# Swapping residues in a nanobody against a DUF3558 protein

The target is a DUF3558 domain-containing protein from Smaragdicoccus niigatensis.

Target sequence: MSDLRTVVSALMLAALVSGCSIPGKAVEAHFWDPCTELSDQALREAGAKPETKDDAVKLKGWHVCGWQTTYDTYRLNVASSEDSLATLRKRAAYADFRVVEVGGRSGQTYLVAGDRNGGCTVGFDSARGSVHVEMTRRKAGDAACQVALVVARKLLPNLPS

Starting nanobody, numbered sequentially along the chain: QVQLQESGGGLEQAGDSLRLSCAASGLTFSDSVLGWFRQAPGKEREFVAYIIVKYGLTYYTNSVKGRFTISRDNAKNTVYLQMNSLKPEDTAVYYCARAKPNGSGLTPSDYDYWGQGTQVTVSS

Every structure and every shift in binding described here is a computed prediction, with no measurement to confirm it.

Step 1. D31Y+Y59D is predicted to diminish binding sharply relative to the parent, the best design so far. The binder's Asp31, in CDR1, has no steady contact, but its Tyr59, in CDR2, rests on target Leu149, Val150 and Arg153 and hydrogen-bonds to the backbone of target Glu101. The variant finds no convincing pose. Losing that ring is a plausible cause, though the pair cannot be separated.

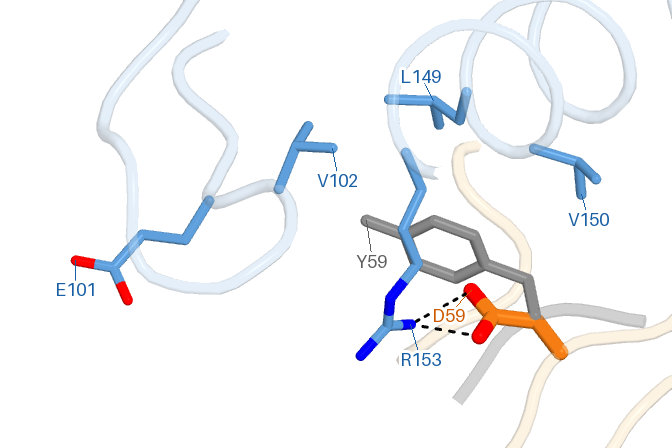
Y59D beside target Glu101, Leu149, Val150 and Arg153, with the old side chain gray, the new one orange and target residues blue. In every panel, a dashed line is a polar contact in that particular model; the text follows the consensus of the predictions, so the two can differ.

Step 2. With I52M+P101R, predicted binding drops steeply. In the parent, CDR2's Ile52 sits against target Gln146 and Val147, and CDR3's Pro101 against target Asp142. Arginine might in principle pair with that aspartate, but no reliable pose emerges, and either swap could be responsible.

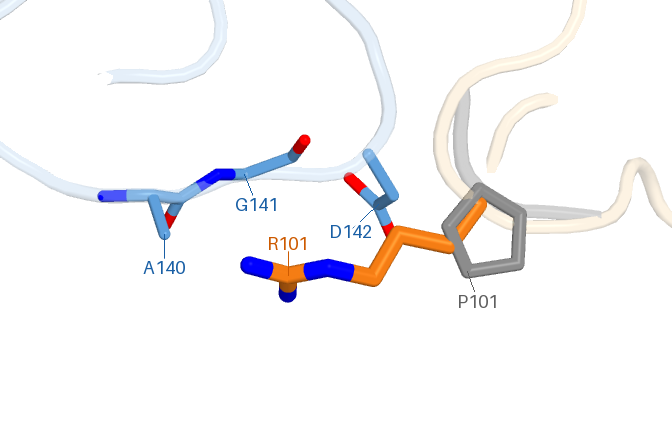
P101R laid onto the parent's pose, near target Ala140, Gly141 and Asp142.

Step 3. L106G is predicted to leave binding about the same. The binder's Leu106, in CDR3, covers target Val100 and Leu149, while glycine makes no lasting contact. Framework residues Tyr60 and Lys65 also let go of target Arg153. The contacts do not explain why these losses cost so little, and the parent stays.

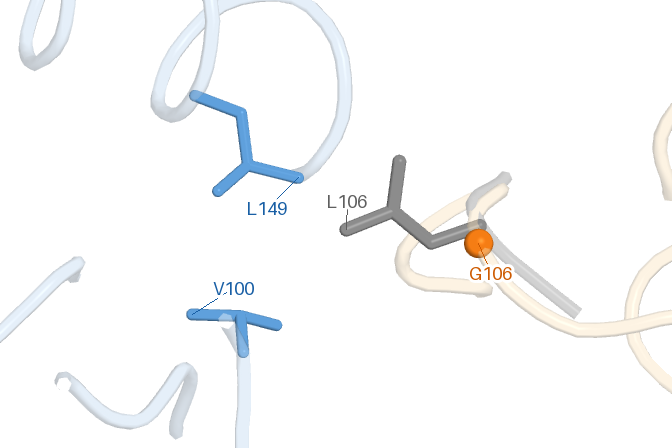
L106G next to target Val100 and Leu149.

Step 4. Y50V is predicted to greatly diminish binding. The binder's Tyr50, in CDR2, leans on target Gln146, in a helix, and hydrogen-bonds to its backbone. Valine has neither the reach nor the hydroxyl, which may be why the variant cannot be placed with confidence.

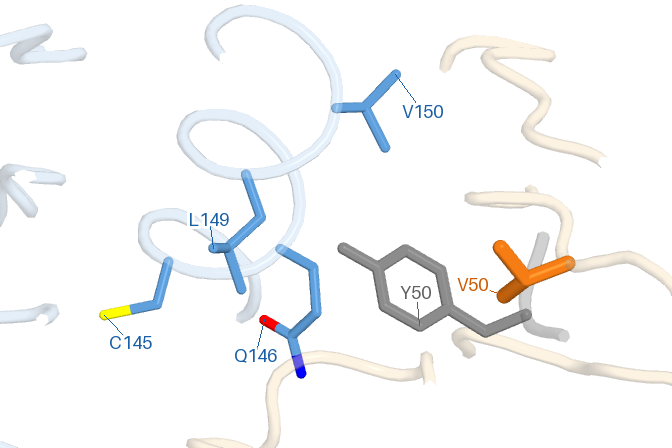
Y50V with target Cys145, Gln146, Leu149 and Val150.

Step 5. Y50W makes little difference to predicted binding. The pose changes, however: the binder's Trp50 lies on target Leu59 and Trp62 instead of Gln146. The tie therefore does not show that tryptophan fits the original site, and Tyr50 stays.

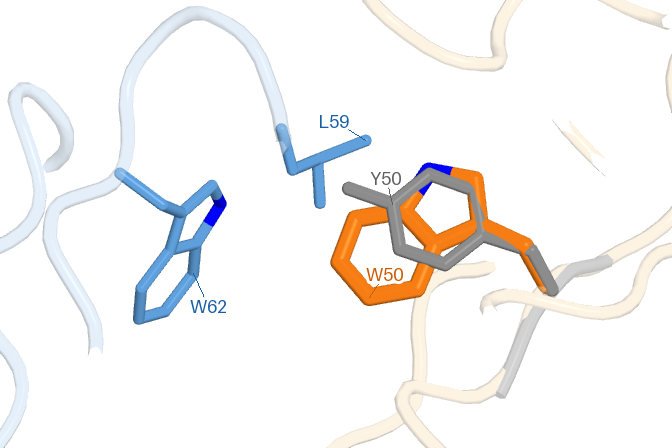
Y50W near target Leu59 and Trp62, with the old binder laid onto the new pose.

Step 6. G103I+S104Y, both in CDR3, is predicted to boost binding and becomes the parent. The binder's Ser104 only grazes the target, whereas Tyr104 lies against target Arg98, Thr109 and Cys145 and hydrogen-bonds to the backbone of target Asp96. Binder position 103 keeps its backbone bond to target Gln146, while Pro101 leaves target Asp142. The ring's added surface may help, but neither swap is tested alone.

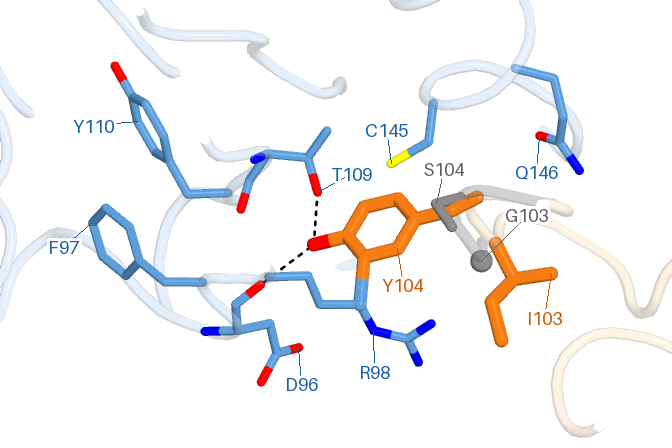
G103I+S104Y among target Asp96, Arg98, Thr109, Cys145 and Gln146.

Step 7. A further predicted boost comes from I103G+S109D, which is carried forward. The restored glycine makes the same backbone bond to target Gln146, so that bond does not need isoleucine. Neither serine nor aspartate at CDR3 position 109 touches the target steadily, leaving the gain unexplained by contacts.

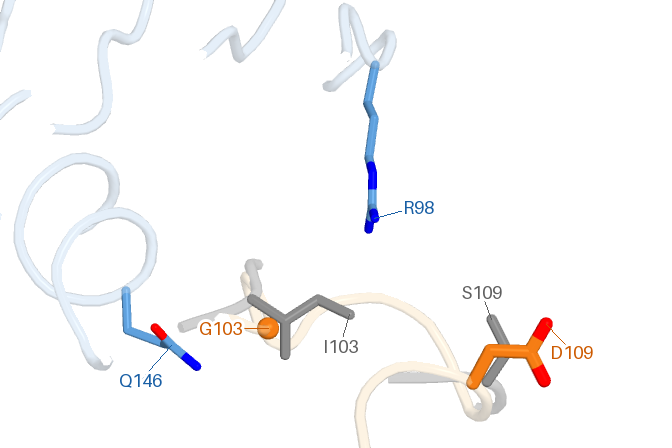
I103G+S109D with target Arg98 and Gln146.

Step 8. G103A+G105T is predicted to diminish binding severely. The binder's Ala103 retains the bond to target Gln146. Its Gly105 only brushes that residue, while Thr105 meets target Arg98, and neighboring Leu106 comes off target Val100. Replacing both flexible glycines may reshape CDR3, although isoleucine at 103 was tolerated earlier.

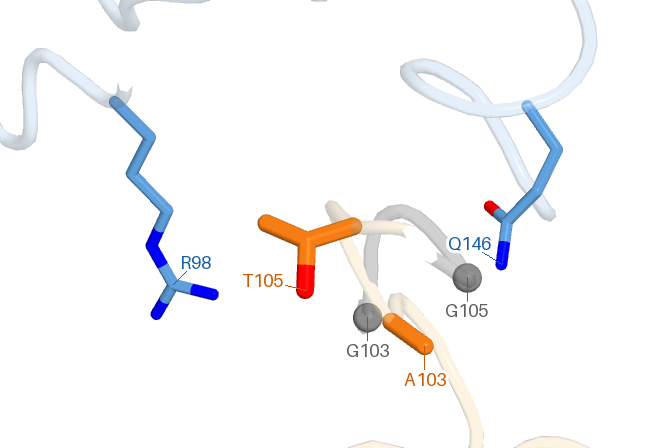
G103A+G105T near target Arg98 and Gln146.

Step 9. Y59N brings a large predicted loss of binding. The binder's Asn59 hydrogen-bonds to target Arg153, but gives up tyrosine's bond to the backbone of target Glu101 and its packing along the helix. As step 1 hinted, a short polar side chain seems a poor cover for the target's nonpolar Leu149 and Val150.

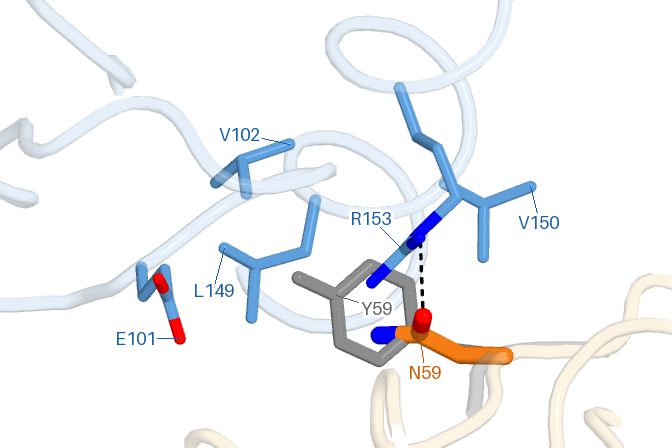
Y59N beside target Glu101, Leu149, Val150 and Arg153.

Step 10. D110Y is predicted to diminish binding. The binder's Asp110, in CDR3, forms a salt bridge with Arg98 on a target strand. Tyrosine still touches and hydrogen-bonds to that arginine, but it is neutral, and no other acid takes over the charge pairing, which may account for the loss.

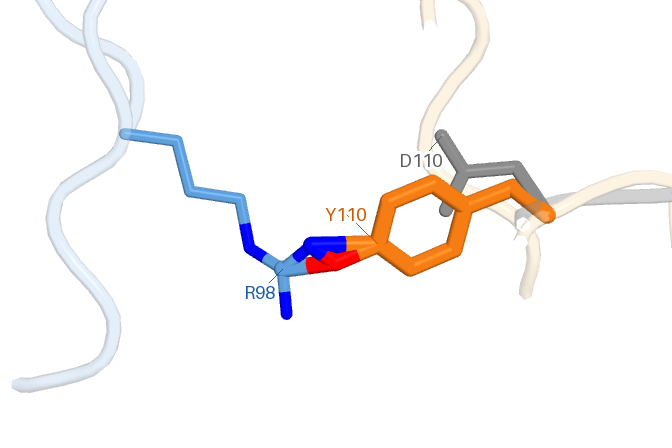
D110Y with target Arg98.

Step 11. Predicted binding falls heavily with L106Q. Where the binder's leucine nestles against target Val100 and Leu149, glutamine just skims them and target Glu101. Since glycine was tolerated in step 3, a polar amide beside this greasy patch may be worse than an empty space, though the parent has also changed since then.

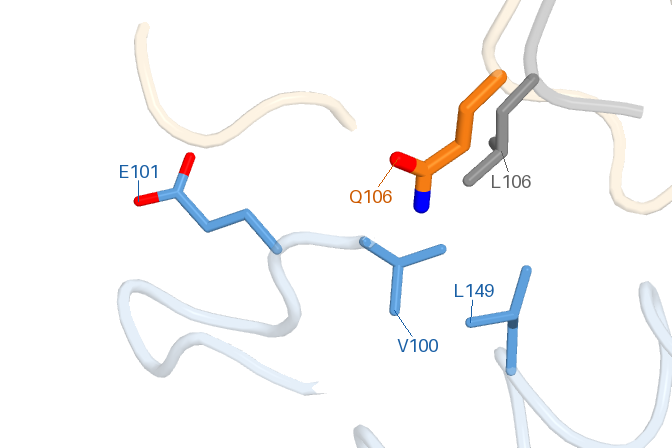
L106Q near target Val100, Glu101 and Leu149.

Step 12. Y50R is predicted to diminish binding drastically. The binder loses the tyrosine that grips target Gln146, and no dependable pose remains. Arginine has length and can donate hydrogen bonds, but a flexible, charged chain apparently cannot stand in for the flat ring.

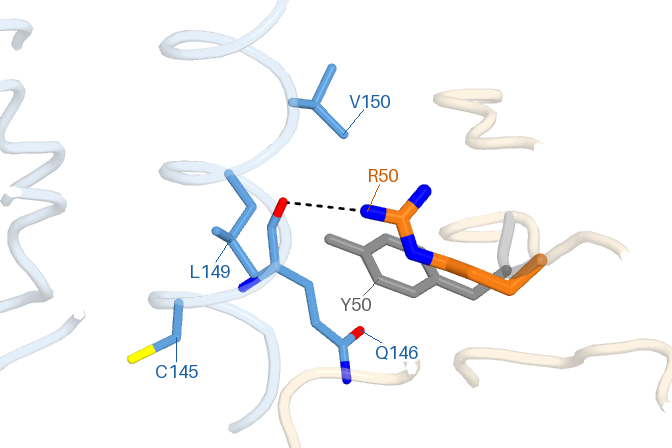
Y50R with target Cys145, Gln146, Leu149 and Val150.

Step 13. Y55Q, in CDR2, is expected to diminish binding. The binder's Tyr55 spreads across Tyr71, Asp72 and Tyr74 in a target loop, while glutamine keeps only target Tyr71. A broad aromatic face probably suits this tyrosine-rich surface better than a slim amide.

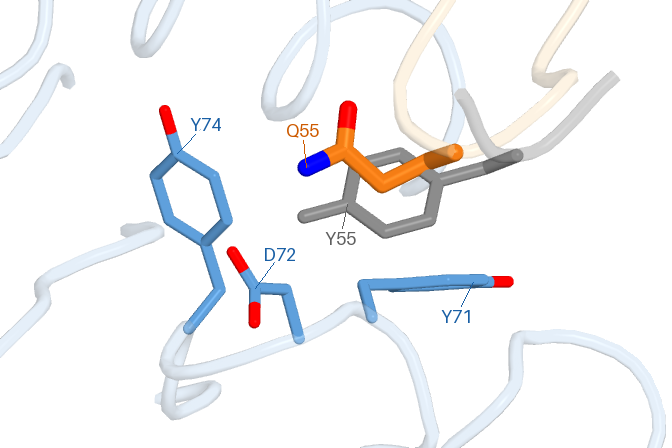
Y55Q against target Tyr71, Asp72 and Tyr74.

Step 14. D110G is predicted to boost binding and gives a new parent. Glycine makes no steady contact, but the binder's Asp109 now takes over the salt bridge to target Arg98. The binder's Asn102 also bonds to the backbone of target Arg116, and its Tyr104 trades target Cys145 for Val100. Unlike tyrosine in step 10, glycine may free the loop to present its other aspartate.

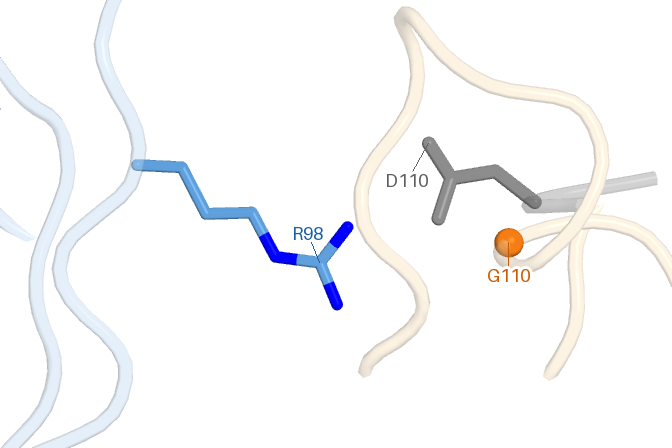
D110G with target Arg98.

Step 15. G103N+T107S, in CDR3, is predicted to diminish binding. The binder's Asn103 loses the backbone bond to target Gln146 and only grazes the helix, while serine at 107, like threonine, hardly reaches target Arg98. The binder's Tyr55 and Tyr104 slip off target Tyr74 and Val100 respectively, although its Tyr59 regains the bond to target Glu101. Neither swap can be blamed individually.

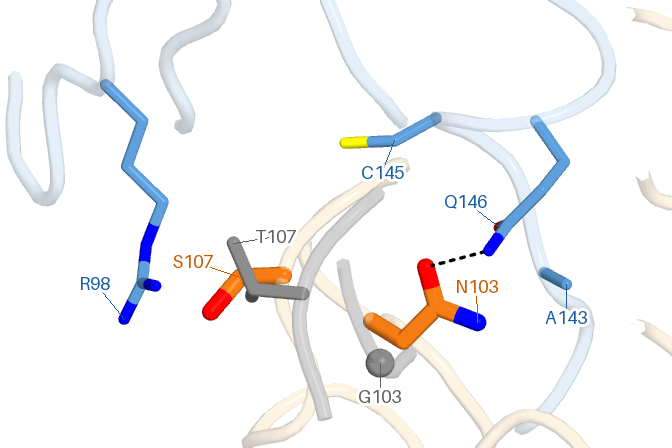
G103N+T107S near target Arg98, Ala143, Cys145 and Gln146.

Step 16. Y104P is predicted to boost binding, and it is kept. Proline holds on to target Arg98 but gives up tyrosine's contacts with target Val100 and Thr109. Elsewhere, the binder's Thr58, Tyr59 and Tyr111 gain hydrogen bonds to target Arg153, Glu101 and Gln146 respectively. Its Gly103 loses the bond to target Gln146, and its Tyr55 leaves target Tyr74. Proline restricts the backbone, so the benefit may come from setting CDR3's shape.

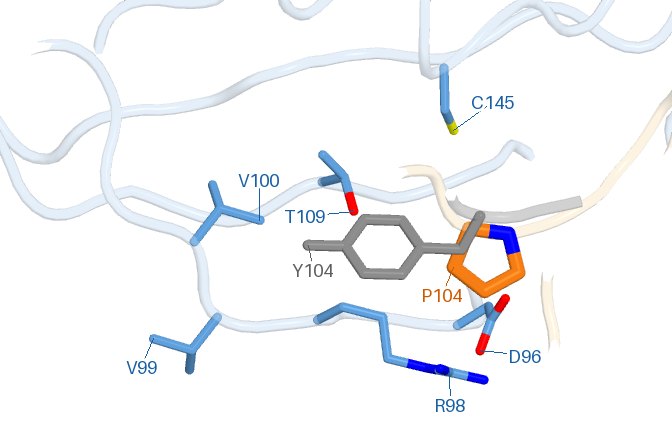
Y104P among target Asp96, Arg98, Val100, Thr109 and Cys145.

Step 17. Y50E causes a steep fall in predicted binding. The binder's Tyr50 by now packs against target Val150 as well as Gln146, and glutamate only brushes the latter. The binder's Val33, Thr58 and Thr107 also lose their holds on target Ala143, Arg153 and Arg98. With valine and arginine faring poorly too, this site appears to need tyrosine's ring and hydroxyl.

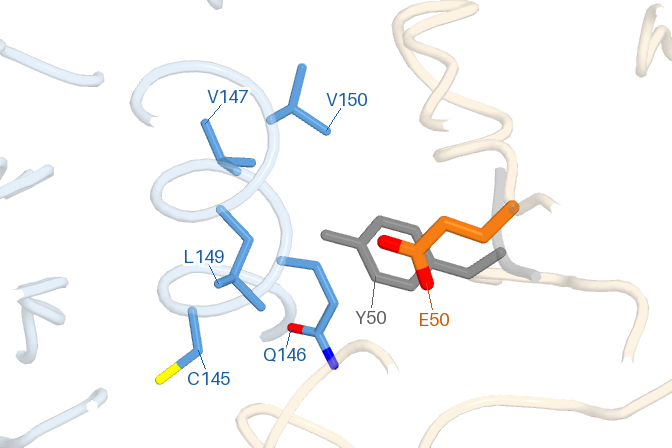
Y50E with target Gln146, Val147, Leu149 and Val150.

Step 18. Y55Q+L57I, in CDR2, is predicted to diminish binding greatly. The binder's Tyr55 lies on target Tyr71 and Asp72 and hydrogen-bonds to the aspartate, which glutamine scarcely reaches. Its Ile57 keeps leucine's contacts with target Tyr71 and Val150. The binder's Tyr60 and Asn62 gain hydrogen bonds to target Arg153, while its Thr58, Tyr59 and Thr107 lose theirs to the target. Y55Q alone cost less in step 13, but on another parent, so isoleucine's share is uncertain.

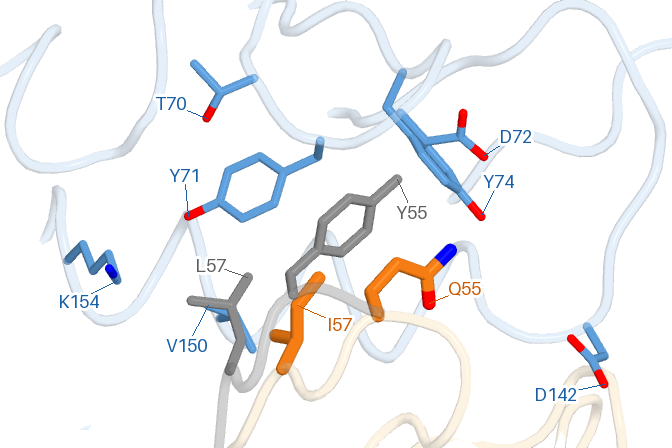
Y55Q+L57I near target Tyr71, Asp72, Tyr74 and Val150.

The best design is the one from step 16, which carries S104P+S109D+D110G, all in CDR3. Its modelled interface is confident, and it is predicted to bind far better than the start.

Final nanobody: QVQLQESGGGLEQAGDSLRLSCAASGLTFSDSVLGWFRQAPGKEREFVAYIIVKYGLTYYTNSVKGRFTISRDNAKNTVYLQMNSLKPEDTAVYYCARAKPNGPGLTPDGYDYWGQGTQVTVSS

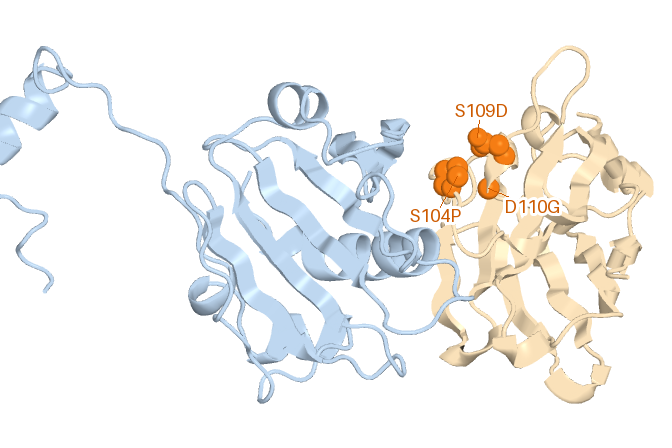
The whole final complex, with the target pale blue, the binder pale orange and side chains that differ from the start as orange spheres.

The predictions favor a binder whose CDR2 tyrosines carry the interface: Tyr50 on target Gln146 and Val150, Tyr59 across target Leu149, Val150 and Arg153, and Tyr55 on the target loop at Tyr71 and Asp72. Around them, nonpolar Ile52 and Leu57 pack against the helix and Lys54 pairs with target Asp72, though none of these three is tested alone.

In CDR3, the predictions favor proline at 104 and an acid within reach of target Arg98, best supplied here by Asp109 with glycine at 110. Leucine suits position 106, over target Val100 and Leu149. Glycines at 103 and 105 are the cautious choice, on evidence from paired swaps only.

The swaps to avoid are small, polar or charged replacements for the three CDR2 tyrosines, glutamine at 106 and tyrosine at 110. Tryptophan at 50 moves the modelled binder to a different pose without a predicted gain.